# Side chains at the interface with an HPt domain

The target was an HPt domain-containing protein from Nitrososphaerota.

Target sequence: MSDEFIKIATNEINDDISQMERILESCINDETIKLNAEKFQKHTHKIKGLAPMMGKEELGSISALLDEIFKKFIQGEHFDGIFEVLLATIPAMKDSVMDAKYDLDSITNQVKNILSKQ

Starting minibinder: NKKEKRKELIDFMKEQFDKYFKNGPGSEELKEHLDKVIDGIKQGKSVEEIIDLFSDFYKEFKEIAKDNEEIDPEEVRKNFFGKALKELLKM

Predicted structure:
């Protein structure tokens, strides 16, 4: 049985991920991701802060990597391939919230590869 | 009401800080972080800004816990950070 804290915090993170899903639905390529970077970054920043305190260290780590990418987008940088990576990453983040055994390693490596090509 | 809930959260954190950290390792560094969180709450900073301050506090705690085996980091995460964060998110 989850305690009340886990339930409330999980709902906050799920809402942030759902908002990111909605933003992604309006995107069609890397440039449309860049145009929405500030909207994405608001959510990745919050998840980056919240997830470790909920015991979700891997979700926190991938959120920190995405947050860095979006900050760099806001600064004017470009990331080829980010749209395809986000199509995989955001659903994986959603699945990881309710499944402690969900493996984020492959997705985390894909995000790291995007960031390292700059 | 918001003022009453802020007061309750601040009082909770002060009381639980004394329980978990006051005479333990890193108490001075952790107190500086607690004070930043409390000041942010009193100043009416956004929930997101206060989460940032909590996140910095938690990171410092984790560094201290790494070097001090007597600390149960899961208990502190659940019973201090988790409960305080719950109250913040309910506001």

Every structure here was computed, and every verdict on binding came from a predicted score for the interface, never from a measurement.

## Binder helices 3 and 4 along the target's surface

The first variant, K62L+F81V, scored far below the starting design, which served as the template, the best design so far. Binder K62 had formed a salt bridge with target E57, which leucine only grazed. Valine at 81 still touched target M53, but binder R77 lost its hydrogen bond to that residue's backbone. Either substitution could have been responsible.

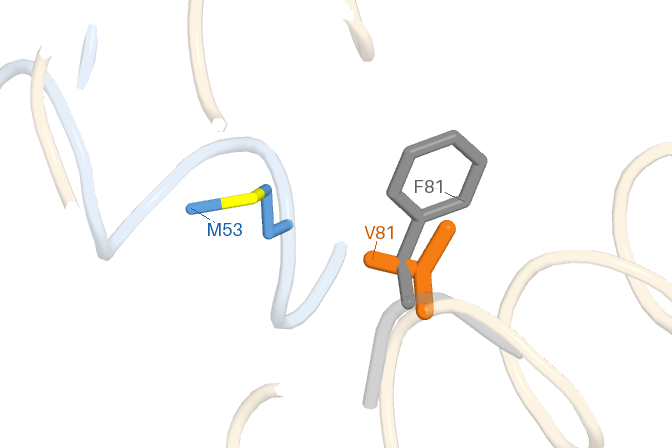
F81V beside target M53, with the old side chain in gray, the new one in orange and the target in blue. Here and below, any dashes link polar atoms that lie close in one sampled model; some don't hold up in repeat predictions, and the text doesn't count them.

I51F+K78R+L85I was also predicted to be very harmful. Binder I51 had rested against target K46, G49 and L50, and L85 against target F5, L50 and M53, while K78 had no consistent partner. The variant could not be placed with confidence, so a poor fit of the reshaped hydrophobic side chains was only a guess.

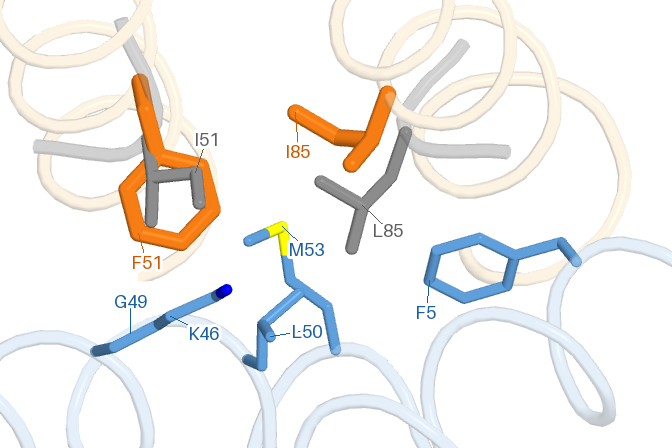
I51F and L85I with target F5, K46, G49, L50 and M53.

With F54L+D67A+L89F, the design was expected to be a stronger binder, and it became the template. Leucine at 54 kept the contact with target M53, and position 67 stayed clear of the target. Phenylalanine at 89 retained target I8 and E12 and traded A9 for L50. The ring's longer hydrophobic reach may have outweighed losses elsewhere, including binder K90's salt bridge to target E4, though its effect was not isolated.

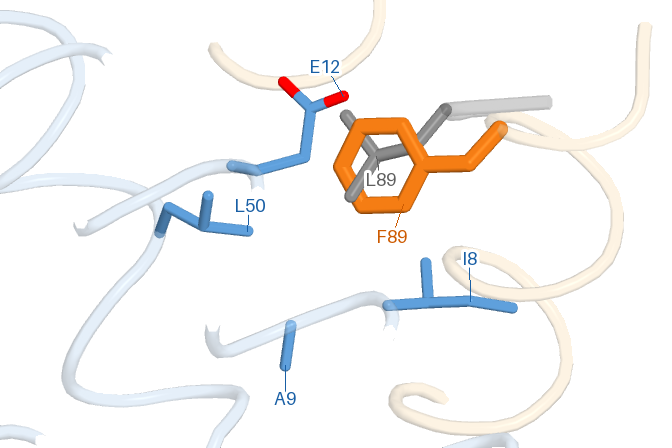
L89F among target I8, A9, E12 and L50.

S55M+R77G fell far below this template and gave no reliable pose. Binder S55 had sat against target G49, while R77 had lain over target M53 and G55 and hydrogen bonded to the M53 backbone. Methionine may have crowded a close approach, and glycine had no side chain to take over the arginine's work.

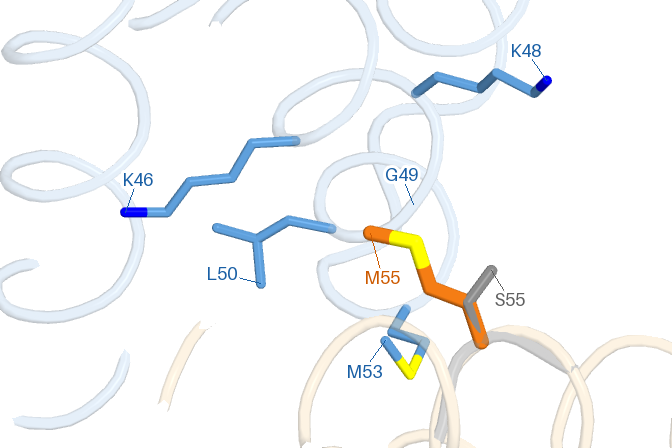
S55M, laid onto the earlier design's pose, with target K46, K48, G49, L50 and M53.

## Around target F5, G49 and M53

K83P+K86G, in binder helix 4, was superior by the score and was carried forward. Proline settled against target F5, which K83 had only brushed. Glycine gave up K86's salt bridge to target E4, but binder K90 regained one. Binder Y58 also gained a hydrogen bond to the target P52 backbone, and R77 reached target M54. Proline and glycine often disturb helices, so a small backbone adjustment may have improved the seating.

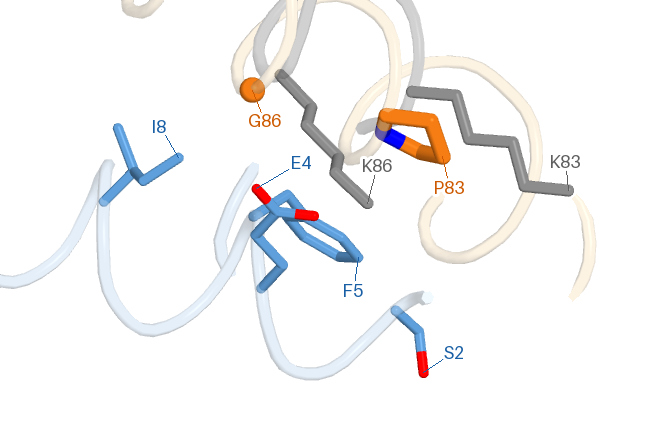
K83P and K86G near target S2, E4, F5 and I8.

The next variant, E48Y+S55M, was expected to be a much weaker binder. Tyrosine made fuller contact with target K46 than the glutamate had, and methionine reached target K48 as well as G49. Yet binder D52 stopped packing against target H45. Since glycine lets a neighboring helix come very close, extra bulk opposite G49 may have wedged the surfaces apart.

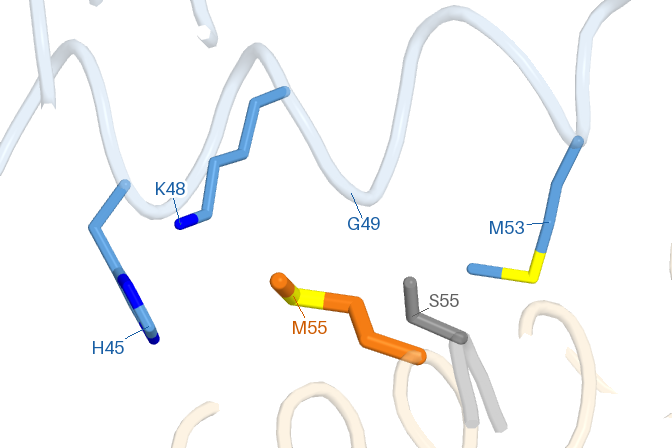
S55M with target H45, K48, G49 and M53.

R77K+L85V was predicted to do great harm. Binder R77 had hydrogen bonded to the backbone of target M53 and M54, where a helix ends and typically leaves carbonyls exposed. Lysine turned to target E57 instead, forming a salt bridge, and the shorter valine at 85 lost target L50. Keeping the charge apparently did not replace arginine's broad hydrogen-bonding tip, although the valine may have shared the blame.

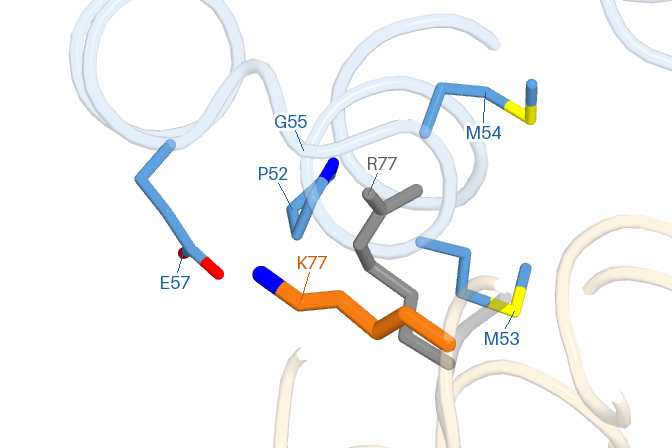
R77K beside target P52, M53, M54, G55 and E57.

For L54M+K62E+R77V, the score was far below the template's and the pose was uncertain. Binder L54 had touched target M53, a role methionine could plausibly fill. However, glutamate at 62 would have faced the like charge of target E57, and valine at 77 could not offer arginine's hydrogen bonds.

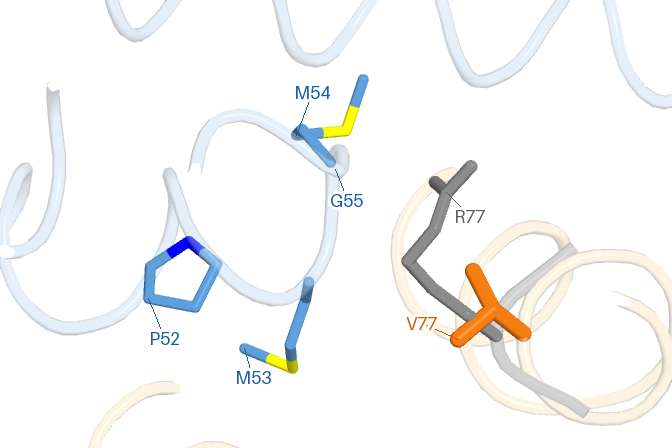
R77V, laid onto the earlier design's pose, with target P52, M53, M54 and G55.

F81W+K90E was predicted to be harmless, scoring about level with the template, which was kept. Tryptophan still lay against target M53, and glutamate held on to target I8 while losing the salt bridge to E4. Binder R77 lost its hold on target M53, but binder Y58 gained a hydrogen bond to target E57, and binder P83 and E87 met target S2 and F5, respectively. Gains and losses may have canceled.

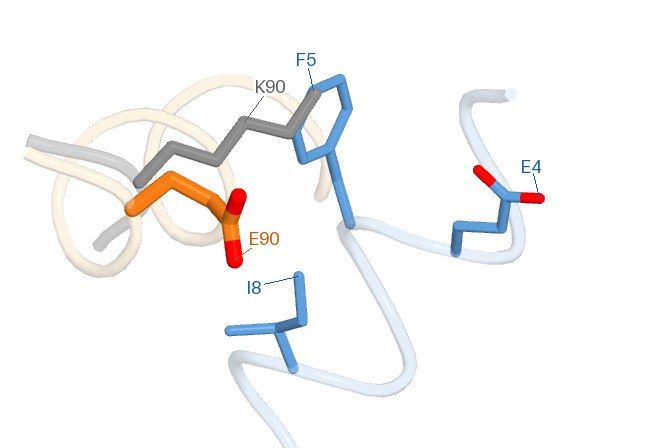
K90E near target E4, F5 and I8.

L85E+K90E was inferior by the score. Glutamate at 90 behaved as before, while glutamate at 85 added target A9 and M54 to leucine's partners, L50 and M53. Burying a charge among these nonpolar residues was probably costly despite the wider contact. Binder D52, S55 and Y58 also lost interactions along helix 3.

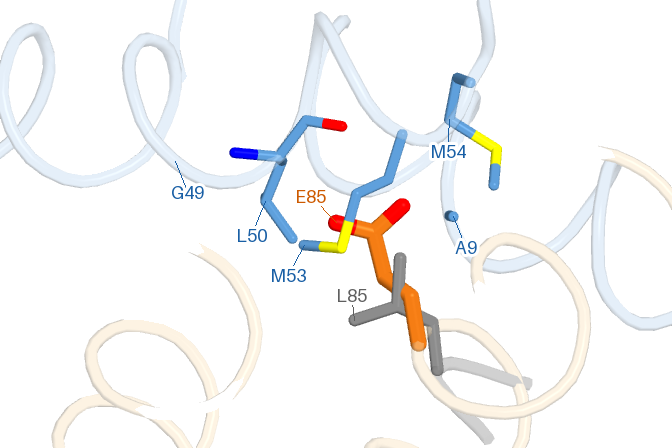
L85E among target A9, G49, L50, M53 and M54.

G82V+K90S was predicted to be helpful and became the new template. Binder G82 had scarcely reached target F5, whereas valine nestled against F5, I6 and M54, and binder E87 also came against F5. Serine at 90 gave up the salt bridge to target E4 and most of the contact with I8. Filling a hydrophobic gap with valine was the likelier source of the gain, though it was not tested alone.

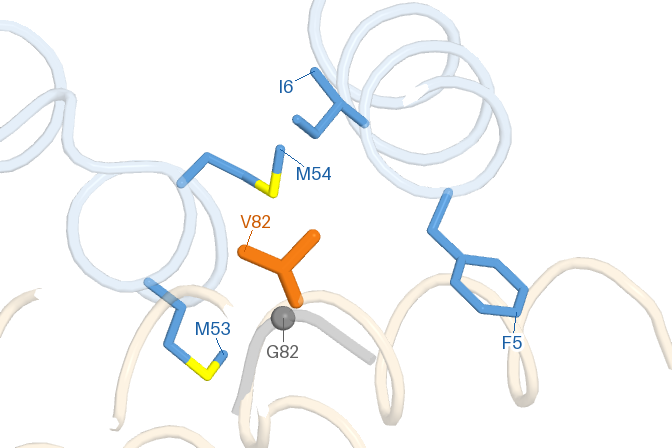
G82V with target F5, I6, M53 and M54.

## Target L50 and the loop at G55

I51G+F89H scored far below the new template. Both original side chains had touched target L50. Glycine at 51 made no lasting contact, and histidine at 89 left target I8, A9, E12 and L50 for F5. Binder V82 also slipped off target F5 and M54, suggesting that the loss of hydrophobic bulk had shifted the whole interface.

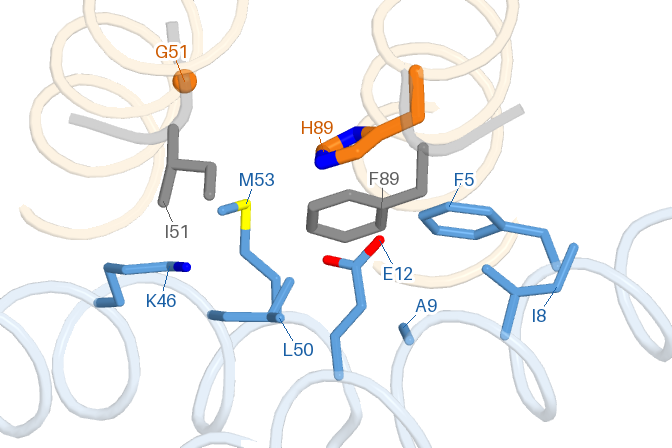
I51G and F89H with target F5, I8, A9, E12, K46, L50 and M53.

A much weaker binder was also expected from R77Y+G86A, for which no dependable pose emerged. Binder G86 had only skimmed target F5 and I8. Tyrosine at 77 was large and polar, but its rigid ring and hydroxyl probably could not reproduce arginine's hold on the backbone of target M53 and M54.

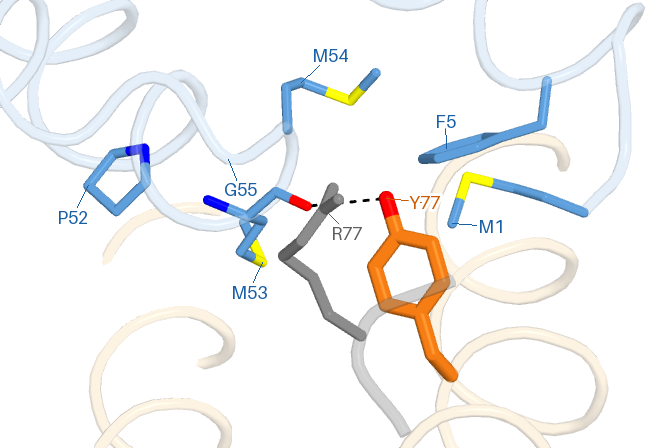
R77Y with target M1, F5, P52, M53, M54 and G55.

I51S+R77K proved greatly inferior by the score. Serine at 51 lost target K46 and G49 and only grazed L50 and M53. Lysine at 77 touched target M53 but again made none of the backbone hydrogen bonds. Binder L85 and F89 lost contacts too, as if helix 4 had loosened.

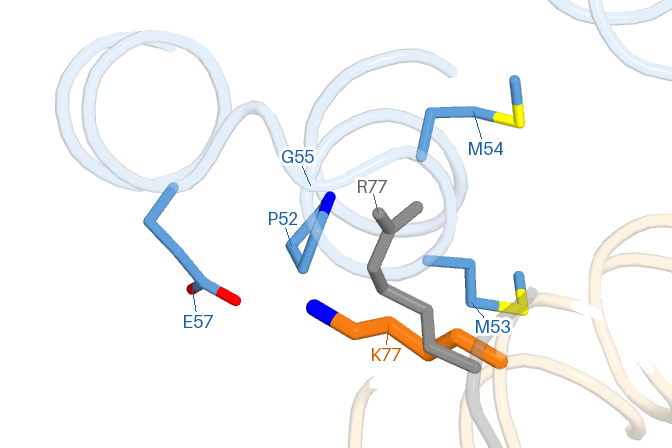
R77K near target P52, M53, M54, G55 and E57.

The prediction for L85M+F89E was a much weaker binder. Methionine kept leucine's partners and added target A9. Glutamate at 89, however, lost target A9 and L50 and brought its negative charge close to target E12. Repulsion and the missing ring were plausible causes, and binder V82 also left target F5 and I6.

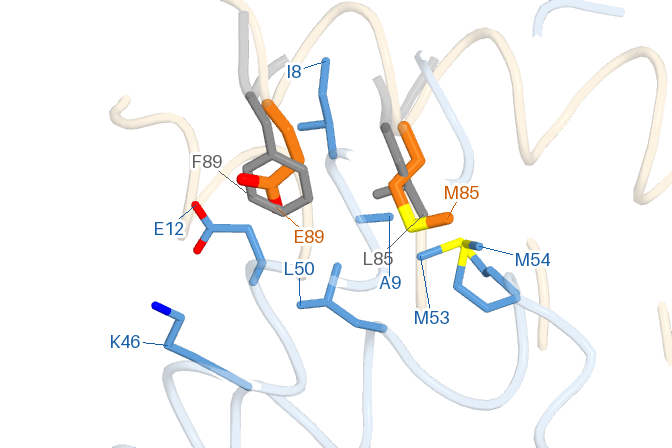
L85M and F89E with target I8, A9, E12, K46, L50, M53 and M54.

## From target H45 to M54

S55R+Y58V, in binder helix 3, was predicted to be very harmful, and its placement was unreliable. Binder Y58 had covered target P52 and M53 and hydrogen bonded to the P52 backbone, which valine's short, nonpolar side chain could hardly match. Arginine at 55 would again have put bulk opposite target G49.

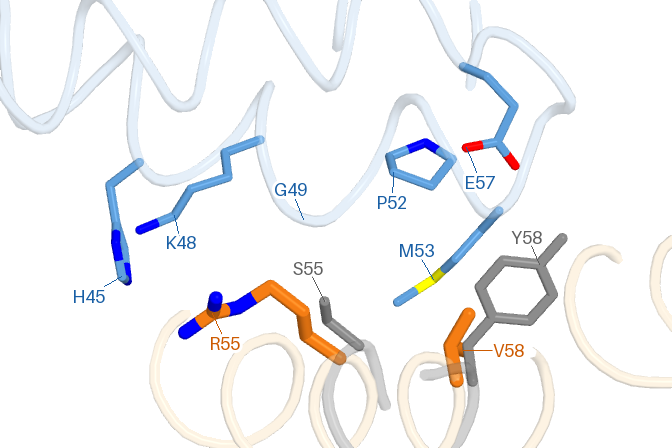
S55R and Y58V with target H45, K48, G49, P52, M53 and E57.

D52E+S55I+V82L also scored far below the template. Glutamate kept the hydrogen bond to target H45 but not the packing, and leucine at 82 kept target I6 and M54 but lost F5. Isoleucine at 55 touched target M53 as well as G49, while binder I51 came away from target K46 and L50. That was consistent with a larger residue at 55 propping helix 3 away.

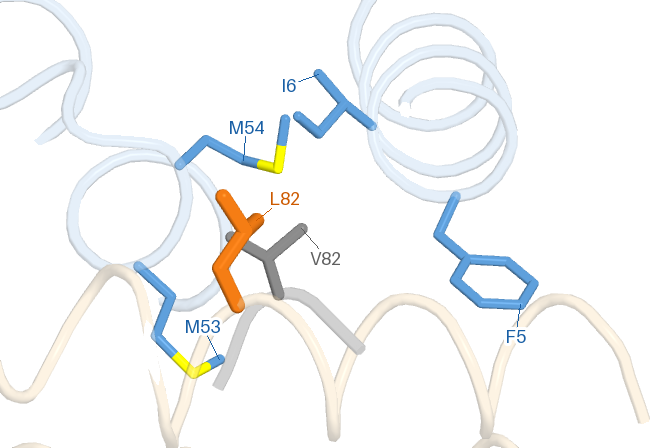
V82L beside target F5, I6, M53 and M54.

R77E+L85A was expected to bind much more weakly and could not be positioned confidently. Glutamate could not donate arginine's hydrogen bonds to the target backbone, and alanine was probably too short to span target L50, M53 and M54 as binder L85 had.

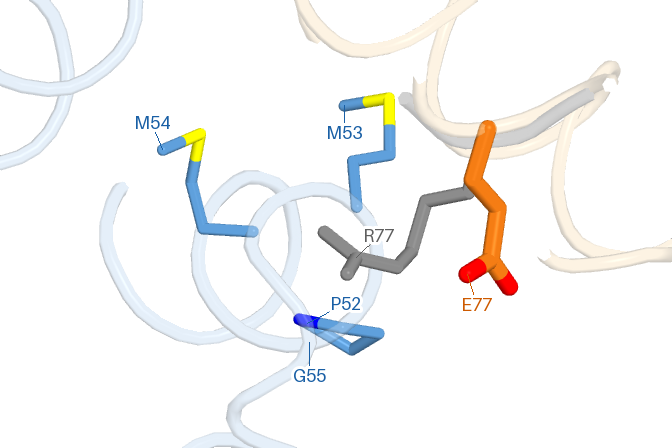
R77E, laid onto the earlier design's pose, with target P52, M53, M54 and G55.

P83A+L85V scored below the template. Alanine still touched target F5, as proline had. Valine kept target L50 and M53 but lost M54, and binder F89 traded target A9 for K46. The shorter reach at 85 offered one explanation, although proline's effect on the backbone may also have mattered.

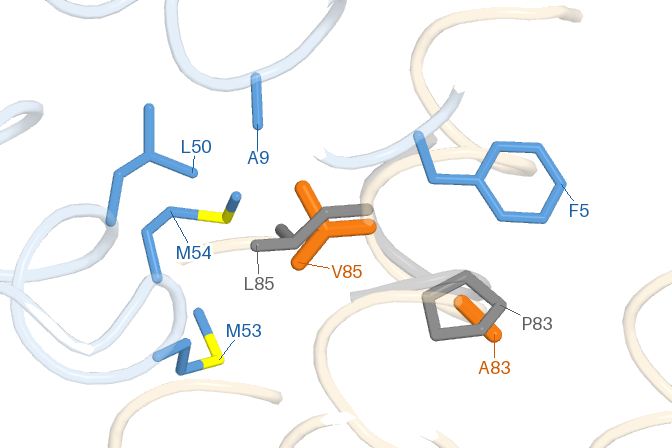
P83A and L85V with target F5, A9, L50, M53 and M54.

## What the target asked of a binder

The best design overall carried F54L+D67A+G82V+K83P+K86G+L89F+K90S. It scored far above the start, and its interface was predicted with confidence.

Final sequence: NKKEKRKELIDFMKEQFDKYFKNGPGSEELKEHLDKVIDGIKQGKSVEEIIDLLSDFYKEFKEIAKANEEIDPEEVRKNFFVPALGELFSM

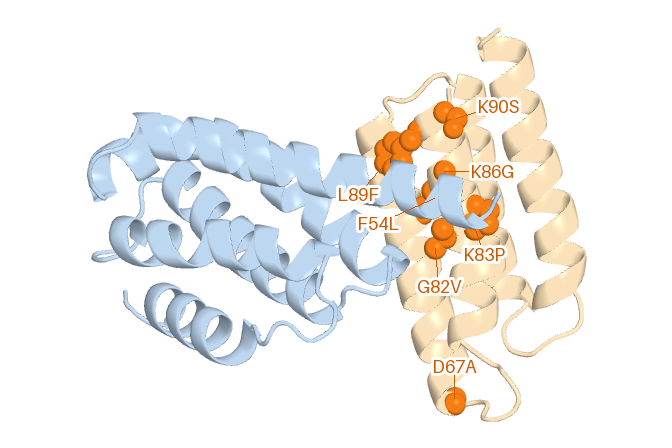
The final complex, with the target in pale blue, the binder in pale orange and the side chains that differ from the start as orange spheres.

Because substitutions always came in groups, each preference was an inference. The predictions favored hydrophobic cover for target F5, I6, I8, L50, M53 and M54, supplied by binder I51, L54, V82, P83 and L85, with aromatic rings at 58, 81 and 89. They also favored a small residue at binder position 55, opposite target G49.

The favored polar anchors were binder D52 at target H45, Y58 at the target P52 backbone, K62 at target E57 and, most consistently, R77 at the backbone of target M53 and M54. A salt bridge to target E4 appeared dispensable. The predictions argued against replacing R77, even with lysine, enlarging S55, shrinking I51 or L85, and putting a negative charge at binder position 85 or 89.